# Antibody substitutions against an ArnR1-like winged helix-turn-helix protein

The target was an ArnR1-like winged helix-turn-helix domain-containing protein from Thermoprotei, possibly just one domain of it.

Target sequence, whose residues carry no prefix: MNPREKLLAMLKAMVDRLVSPSDVIASTGLPRYEVLAAFHVFEALGIVKRVYSRGNYRLYQLTEEGVKLLKALEKKGDIKIDVEEVSIEAQEGEATISVEA

Starting antibody Fv, with heavy (H:) and light (L:) chains each numbered sequentially: VH: QVQLQESGPGLVKPSETLSLTCTVSGYSSISFYSWGWIRQPPGKGLEWIGSILYDGKTYYNPSLKTRVTISVDTSKNQFSLKLSSVTAADTAVYYCARLLRHYIPSLGVTVFIIQIWGQGTMVTVSS VL: QSALTQPPSASGSPGQSVTISCTGTSSDIGKFDGVSWYQQHPGKAPKLMIYEVSIRNSGVPDRFSGSKSGNTASLTVSGLQAEDEADYYCSSTDSSYNVVFGGGTKLTVL

Predicted structure:
């Protein structure tokens, strides 16, 4: 399974679900370390949001940006990712990520 | 922000078909989500009508199953409820909802969490 | 009759604690690790308060807590406030994916 196929499988496993990383491991059969590392990236990029955490039990939900990424990955062809920086006076700037297929 | 809005006739004659539409805003596509309908007769409790999952599977309350159809129109970002052969007992506030599936490992079962509710629309069945 | 039984009413004075029970009537629905709780103010849609027994939904104050014992789930509202006056529903899902609600409990703040 190539990296794009792995990414697609993980996102599909989260559709309309409240999930732990263990649920995604069980659904995809992917190596634990790959799924756990992917969740760090997903959270950092706003692909998932963490809705609960207690000890090692963590629940996530796919965001609308995550759904857009899934939709783009289901199509053939290249994916374009645009990053926008948003500045707010007297506060730290923010970045947003847009995905096109 | 996601919003769900019910629409349809507020008055339906007995024996006819109740038809409601839920318009979803705030998602680019509703085909990646699961949806439900819940009703509440005046002064009474909540009753689940049915669900339609992202993969198109439907689940209906057994007490209503023969009269209920739930469908999705992804081109309009809408999903709908049809309830046939209505009587006065079908008078209620009807809510559309976004559902979330949650697997409970200790039980080996999946439950539905009703994460987002529409505002509700009153439907009266009367001659 | 619902497979989930709730008392029809509960009451408390401001600052007190009130507990609302939800009891399953069959083994299929009485496994409460997945119970959720909804609050409904008059004329408003319900909103999700608690899921998976005790997990508070985003924005829900920590004075709302959930627990279970056997085939009974409980919602506890501590530090009772006037705005907590509402109807409360428990819900679960059976093995056939039917969603079931309790009959509802009207909480009155005295």
């Amino acid at each position: 399974m190539n990296p794009r196929e792995k990414l697609l499988a993980m996102l599909k496993a989260m559709v309309d679900r409240l999930v732990s990383p263990s649920d995604v491991i069980a659904s995809t059969g992917l190596p634990r370390y790959e799924v756990l590392a992917a969740f760090h990236v997903f959270e950092a990029l706003g692909i998932v949001k963490r809705v609960y955490s207690r000890g090692n039990y963590r629940l996530y939900q796919l965001t609308e940006e995550g759904v857009k990424l899934l939709k783009a990955l289901e199509k053939k062809g290249d994916i374009k990712i645009d990053v926008e920086e948003v500045s707010i006076e007297a506060q730290e700037g923010e970045a947003t990520i847009s995905v096109e297929a | 922000q996601v919003q769900l809005q019910e629409s349809g006739p507020g008055l339906v004659k007995p024996s006819e078909t109740l038809s409601l539409t839920c318009t979803v805003s705030g998602y680019s596509s509703i085909s990646f989500y699961s949806w439900g309908w819940i009703r509440q007769p005046p002064g009474k409790g909540l009753e689940w009508i049915g669900s339609i999952l992202y993969d198109g599977k439907t689940y209906y309350n057994p007490s209503l199953k023969t009269r209920v159809t739930i469908s999705v129109d992804t081109s309009k970002n809408q999903f709908s409820l049809k309830l046939s052969s209505v009587t006065a007992a079908d008078t209620a506030v009807y809510y559309c909802a976004r559902l979330l599936r949650h697997y409970i490992p200790s039980l080996g079962v999946t439950v539905f969490i009703i994460q987002i509710w529409g505002q509700g629309t009153m439907v009266t069945v009367s001659s | 009759q619902s497979a989930l039984t709730q008392p029809p009413s509960a009451s408390g004075s401001p600052g007190q604690s009130v507990t609302i029970s939800c009891t399953g009537t069959s083994s299929d629905i009485g496994k409460f690790d997945g119970v959720s709780w909804y609050q409904q103010h008059p004329g408003k849609a319900p909103k999700l308060m608690i899921y998976e027994v005790s997990i508070r939904n985003s924005g829900v104050p920590d004075r709302f807590s959930g627990s279970k014992s056997g085939n009974t789930a409980s919602l506890t509202v501590s530090g009772l406030q006037a705005e907590d006056e509402a109807d409360y529903y428990c819900s679960s899902t059976d093995s056939s994916y039917n969603v079931v609600f309790g009959g509802g409990t009207k909480l009155t703040v005295l």

Every structure and binding outcome here was computed, and nothing was measured.

## Step 1: H:Tyr33→Val + H:Ile113→Val

We begin in the heavy-chain loops. H:Tyr33, in CDR-H1, hydrogen-bonded to Glu64 and lay against Val67 on a target helix, while H:Ile113, in CDR-H3, only grazed Leu18.

With valine at both, the design was predicted to bind far worse, and the start remained our baseline. The antibody could not be placed reliably. Valine lacks tyrosine's reach and hydroxyl, a plausible cause, though this step could not separate the substitutions.

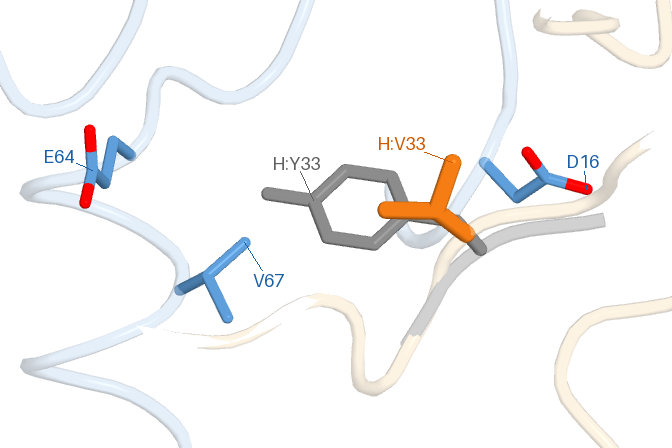
H:Tyr33→Val near Asp16, Glu64 and Val67, with the old side chain gray, the new one orange and target residues blue. Only one of the repeated predictions is pictured each time, with dashes for its possible hydrogen bonds; the description keeps to bonds found in a majority of the models.

## Step 2: H:Phe32→Tyr + H:Val111→Thr + L:Tyr97→Arg

Next door, H:Phe32 rested on Val15, Val67, Leu70 and Lys71. Neither H:Val111 nor L:Tyr97, in CDR-L3, touched the target consistently.

Computed binding went up, and all three substitutions entered the baseline. H:Tyr32 stayed against the helix and added a hydrogen bond to Glu74, while the other two still made no lasting contact. Elsewhere, H:His102 and L:Glu52 lost hydrogen bonds. A ring that covers a greasy patch and reaches its polar rim is an appealing explanation, but the gain belonged to the trio.

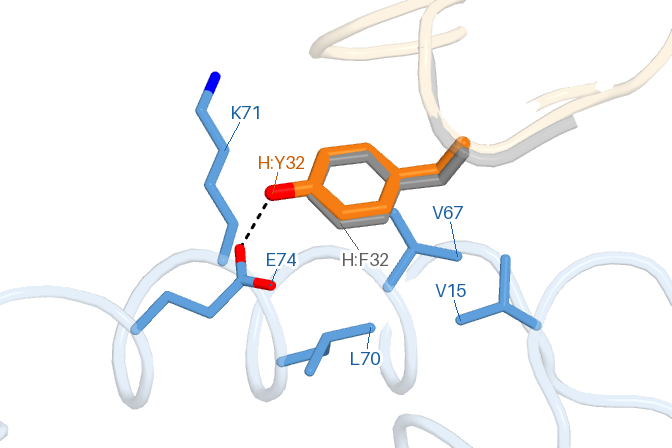
H:Phe32→Tyr beside Val15, Val67, Leu70, Lys71 and Glu74.

## Step 3: H:Ser28→Glu + H:Tyr54→Arg

In CDR-H1, H:Ser28 hydrogen-bonded to Glu64 and touched Lys68. In CDR-H2, H:Tyr54 lay over Val15 and Asp16 on a target loop.

The pair was predicted to bind better and was carried forward. H:Arg54 kept both loop contacts, adding a salt bridge to Asp16 and a hydrogen bond to the Lys12 backbone. H:Glu28 merely brushed Val67, and H:Tyr33 shifted from Glu64 and Val67 toward Val15. Perhaps the new charge pairing outweighed the bonds lost at Glu64, although neither substitution was tried alone.

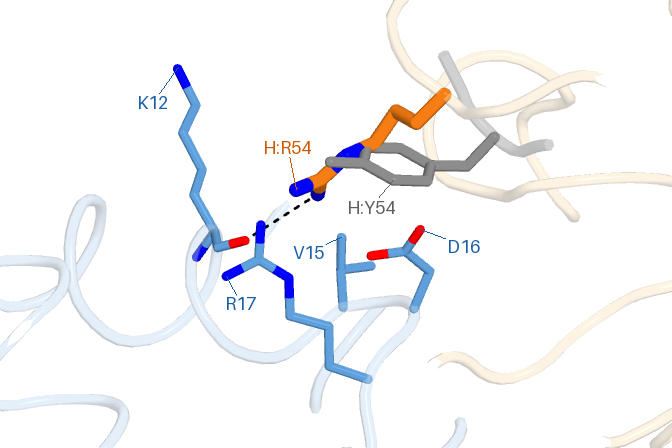
H:Tyr54→Arg beside Lys12, Val15, Asp16 and Arg17.

## Step 4: H:Tyr32→Gln + H:Arg101→Glu

H:Tyr32 now spanned Val15 and the helix patch. H:Arg101, in CDR-H3, made backbone-to-backbone hydrogen bonds with Asp16 and Leu18 and a salt bridge with Asp16, while lying against the like-charged Arg17.

Computed binding fell steeply, so the baseline stood. No trustworthy complex emerged. Removing the ring or reversing the charge could each have been responsible.

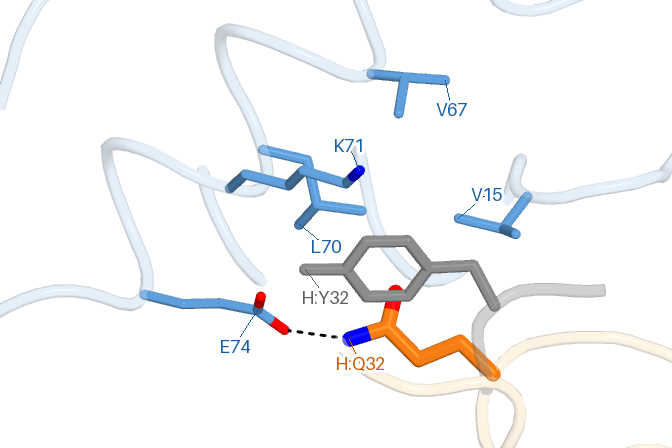
H:Tyr32→Gln with Val15, Val67, Leu70, Lys71 and Glu74.

## Step 5: H:Tyr32→Ile + H:Leu100→Phe + H:Arg101→Ser

This step revisited the ring on the helix and the arginine at Asp16. It also changed H:Leu100, which nestled among Asp16, Arg17, Leu18 and Gln61.

The variant was predicted to bind much worse and was dropped. Its position on the target was uncertain. It had lost a ring and a positive charge and gained bulk in a close-fitting spot, so we cannot single out a cause.

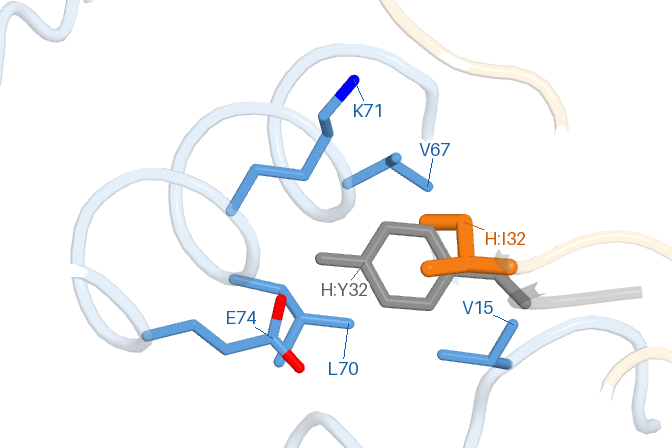
H:Tyr32→Ile with Val15, Val67, Leu70, Lys71 and Glu74.

## Step 6: H:Arg101→Glu

Here the charge reversal came alone. Remember that H:Arg101 paired with Asp16 but also sat close to Arg17, so either charge had a possible partner.

Computed binding went down sharply, and arginine stayed. Glutamate preserved the backbone hydrogen bonds, but the salt bridge gave way to like charges facing each other at Asp16. That suggests Asp16 was the partner that mattered, and that backbone pairing was not enough.

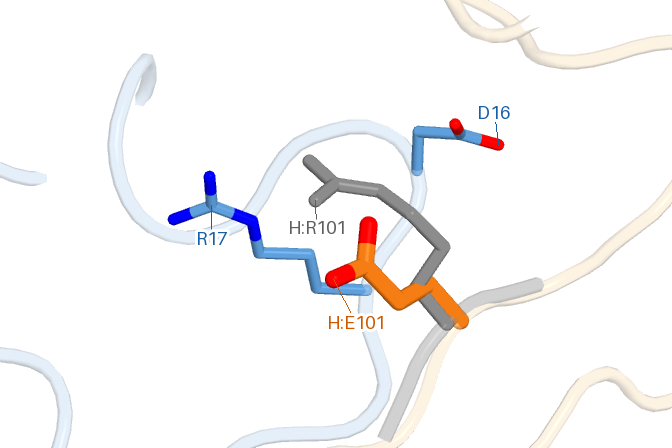
H:Arg101→Glu next to Asp16 and Arg17.

## Step 7: H:Tyr33→Thr

By now H:Tyr33 lay against Val15 and Asp16. Threonine offered a hydroxyl on a much shorter side chain.

This single substitution was predicted to bind far worse and was set aside. No dependable binding arrangement was found. As with valine earlier, a small branched residue probably could not fill the ring's space, whether at the interface or within the antibody loop.

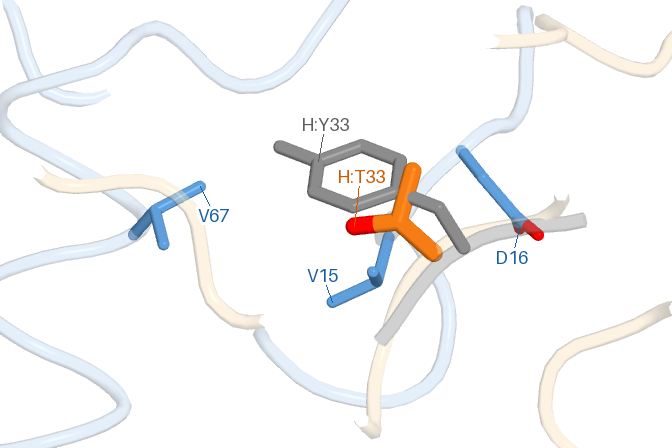
H:Tyr33→Thr near Val15, Asp16 and Val67.

## Step 8: H:His102→Arg

Back in CDR-H3, the only steady partner of H:His102 was Leu18. Arginine brought extra length and a positive charge.

Computed binding went down, leaving the baseline unchanged. Yet H:Arg102 kept the Leu18 contact, formed a salt bridge with Asp23, and hydrogen-bonded to Tyr57 and the Leu18 backbone. Meanwhile H:Tyr33 left Val15 and Asp16 for Val67, and H:Tyr27 lost a backbone hydrogen bond to Lys71. The local gains may have come at the expense of the fit elsewhere.

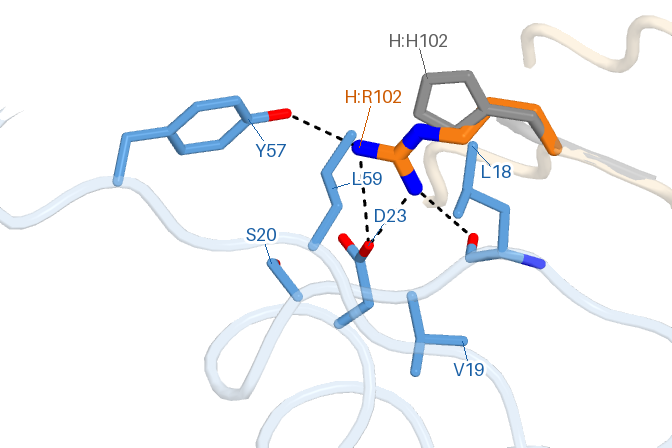
H:His102→Arg among Leu18, Asp23, Tyr57 and Leu59.

## Step 9: H:Gly56→Arg

H:Gly56 sat in CDR-H2 with no regular partner on the target.

With arginine there, the design was predicted to bind better and became the baseline. The new side chain made no lasting contact either, so the contacts did not explain the gain. An effect on loop shape or overall charge was conceivable.

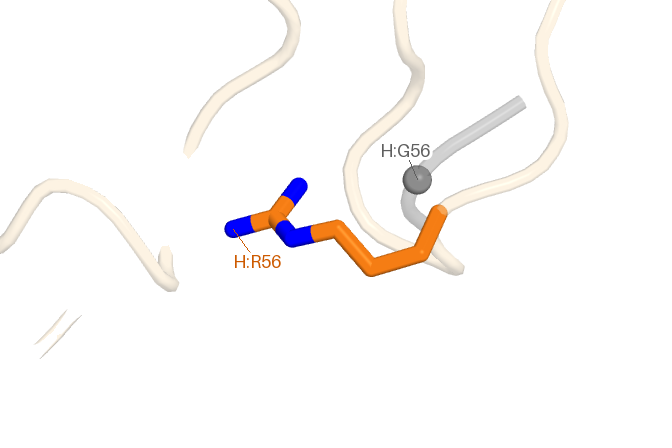
H:Gly56→Arg, with no target residue close enough to draw.

## Step 10: H:Phe112→Leu + H:Ile114→Leu

These two hydrophobic CDR-H3 residues had no persistent contact with the target.

Up went computed binding, and both leucines were kept. Neither engaged the target. They may have helped the long loop settle, but the contacts offered no explanation.

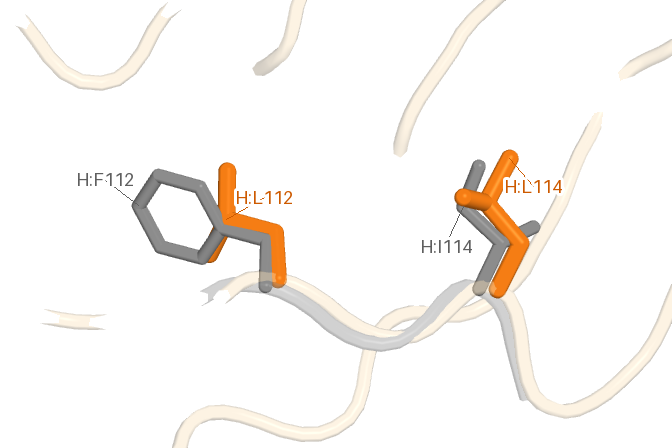
H:Phe112→Leu + H:Ile114→Leu, with no target residue near enough to show.

## Step 11: H:Tyr32→Leu + H:Tyr33→Ser + H:Arg101→His

H:Tyr32 covered the helix patch, H:Tyr33 touched Val15 and Asp16, and H:Arg101 bridged to Asp16.

The combination was predicted to bind far worse and went no further. Its docking was unreliable. Both rings were gone, and histidine is short and mostly neutral, so several supports had probably weakened together.

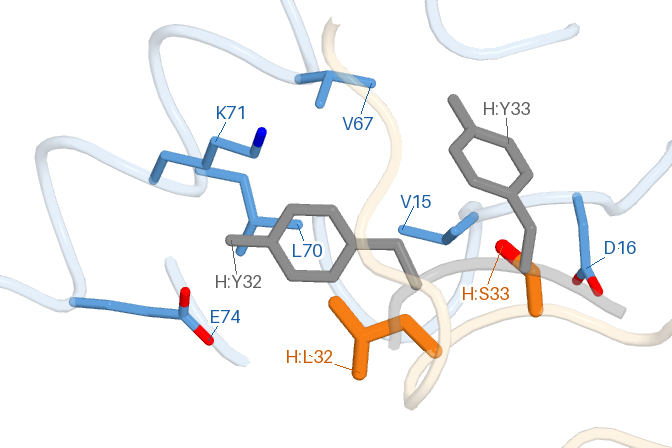
H:Tyr32→Leu + H:Tyr33→Ser with Val15, Asp16, Val67, Leu70, Lys71 and Glu74.

## Step 12: L:Tyr51→Arg

Now to the light-chain framework, where L:Tyr51 leaned on Leu18 and hydrogen-bonded to Gln61.

Computed binding dropped a long way, so tyrosine remained. The complex could not be modelled with confidence. Arginine can donate hydrogen bonds, but its flexible, charged side chain was probably a poor replacement for a flat ring against leucine.

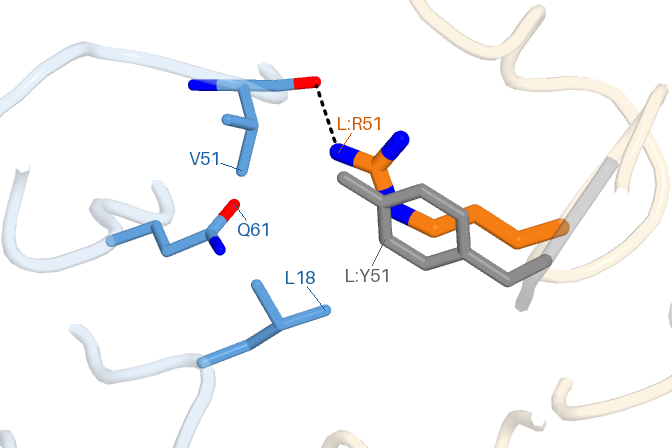
L:Tyr51→Arg near Leu18, Val51 and Gln61.

## Step 13: H:Arg54→Glu

H:Arg54 lay along Val15 and Asp16, forming a salt bridge with Asp16 and hydrogen bonds to the Lys12 and Val15 backbone.

The reversal was predicted to bind much worse and was discarded. H:Glu54 traded those contacts for a salt bridge with Arg17. H:Arg98 picked up Asp16, but H:Ser34 and H:Arg101 lost their bonds to it. Glutamate cannot donate hydrogen bonds to backbone carbonyls, and its charge likely disturbed the network around Asp16.

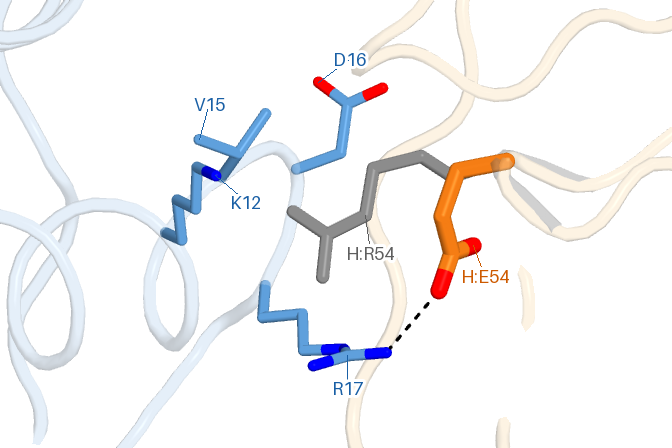
H:Arg54→Glu beside Lys12, Val15, Asp16 and Arg17.

## Step 14: H:Arg54→Ser + H:Leu100→Ile

This time the arginine holding Asp16 and the nearby backbone became small and neutral. H:Leu100, touching Arg17, Leu18 and Gln61, became its isomer.

Computed binding went far down, and the baseline held. H:Ser54 hydrogen-bonded to Asp16, but without the salt bridge or the backbone bonds. H:Ile100 kept leucine's partners and added Asp16, while L:Tyr51 lost its bond to Gln61. Losing arginine's reach and charge seemed the likelier cause, though isoleucine could not be cleared.

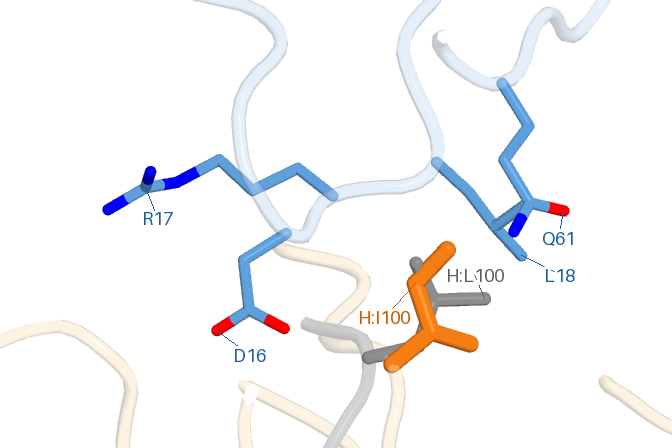
H:Leu100→Ile among Asp16, Arg17, Leu18 and Gln61.

## Step 15: H:Tyr33→Gln + H:Ser34→Met + L:Ile55→Thr

H:Tyr33 touched Val15 and Asp16, and H:Ser34 hydrogen-bonded to Asp16. In CDR-L2, L:Ile55 sat against the target's strand residues Val51 and Tyr52.

The trio was predicted to bind far worse and was not retained. It had no convincing placement on the target. Losing the ring fitted the earlier pattern at H:Tyr33, but the missing serine hydroxyl or the more polar threonine might also have contributed.

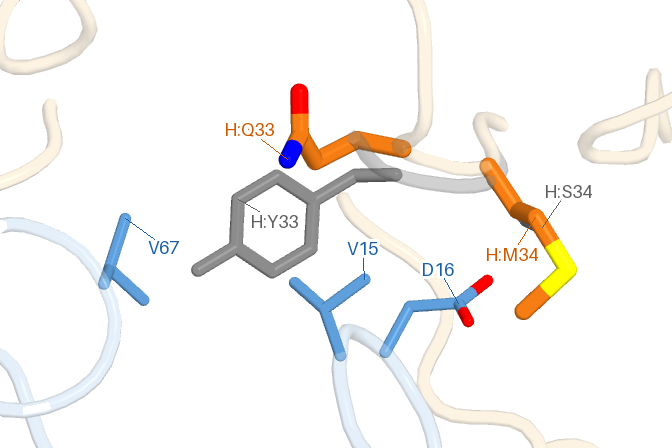
H:Tyr33→Gln + H:Ser34→Met near Val15, Asp16 and Val67, with the variant laid onto the earlier design's pose.

## Step 16: H:Tyr32→Arg

H:Tyr32 covered Val15, Val67, Leu70 and Lys71 and hydrogen-bonded to Glu74. Arginine put a positive charge near that acid.

Computed binding declined, and we stayed with tyrosine. H:Arg32 did form a salt bridge with Glu74, but gave up the ring's other contacts. Covering the hydrophobic patch was apparently worth more than the charge pair.

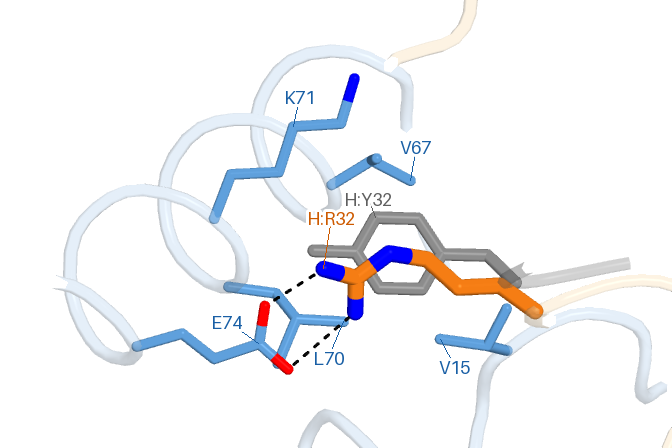
H:Tyr32→Arg with Val15, Val67, Leu70, Lys71 and Glu74.

## Step 17: H:Arg101→Gln + L:Ile55→Leu

A neutral amide replaced H:Arg101, the salt-bridge partner of Asp16, and leucine replaced L:Ile55, which touched Val51 and Tyr52.

This pair was predicted to bind much worse, so neither was adopted. H:Gln101 kept the backbone pairing but offered Asp16 only a hydrogen bond, and L:Leu55 lost Val51. The missing positive charge would fit the other results at H:Arg101, though the light-chain substitution may have shared the blame.

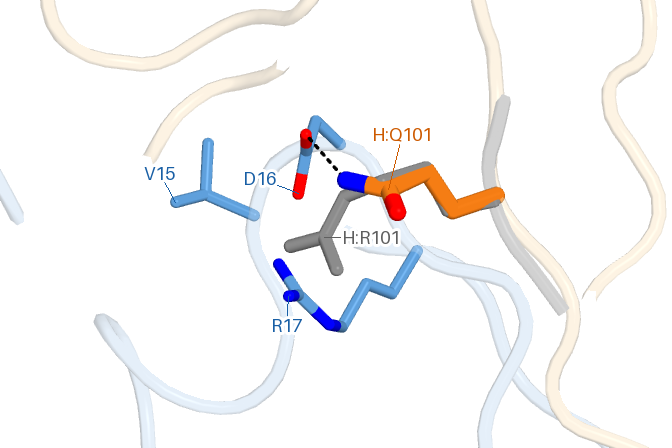
H:Arg101→Gln beside Val15, Asp16 and Arg17.

## The resulting design

The best design came from step 10 and was predicted to bind far better than the start, with a confidently modelled interface. It carried H:Ser28→Glu + H:Phe32→Tyr + H:Tyr54→Arg + H:Gly56→Arg + H:Val111→Thr + H:Phe112→Leu + H:Ile114→Leu + L:Tyr97→Arg.

Final sequences: VH: QVQLQESGPGLVKPSETLSLTCTVSGYESISYYSWGWIRQPPGKGLEWIGSILRDRKTYYNPSLKTRVTISVDTSKNQFSLKLSSVTAADTAVYYCARLLRHYIPSLGVTTLILQIWGQGTMVTVSS VL: QSALTQPPSASGSPGQSVTISCTGTSSDIGKFDGVSWYQQHPGKAPKLMIYEVSIRNSGVPDRFSGSKSGNTASLTVSGLQAEDEADYYCSSTDSSRNVVFGGGTKLTVL

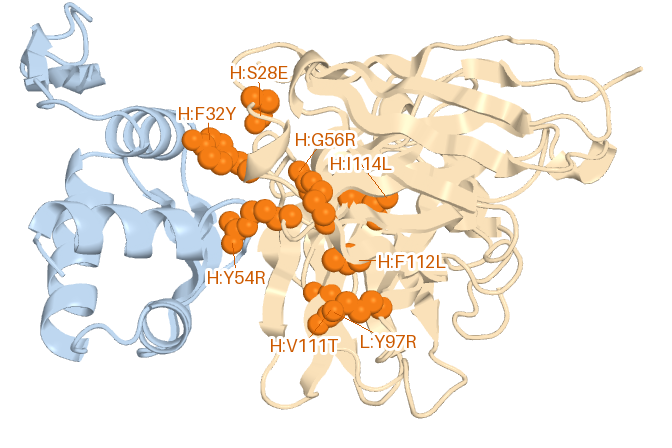
The whole final complex, with the target pale blue, the binder pale orange and side chains that differ from the start as orange spheres.

## What this target wants from a binder

The predictions favored long, positive side chains around Asp16. H:Arg54 and H:Arg101 supplied them and also bonded to the target's backbone, with H:Ser34 adding a hydrogen bond to the acid.

They also favored aromatic rings: H:Tyr32 across Val15 and the Val67, Leu70 and Lys71 patch with its hydroxyl at Glu74, H:Tyr33 against Val15 and Asp16, and L:Tyr51 at Leu18 and Gln61. H:Leu100 and L:Ile55 provided hydrophobic contact, although neither was varied alone. Some gains came from positions with no steady target contact.

The substitutions to avoid, by these predictions, were acids near Asp16, however inviting Arg17 looked, and non-aromatic replacements for those three tyrosines. A new salt bridge was no guarantee: at H:Tyr32, H:Arg54 and H:His102, substitutions that formed one while other contacts slipped all lowered computed binding.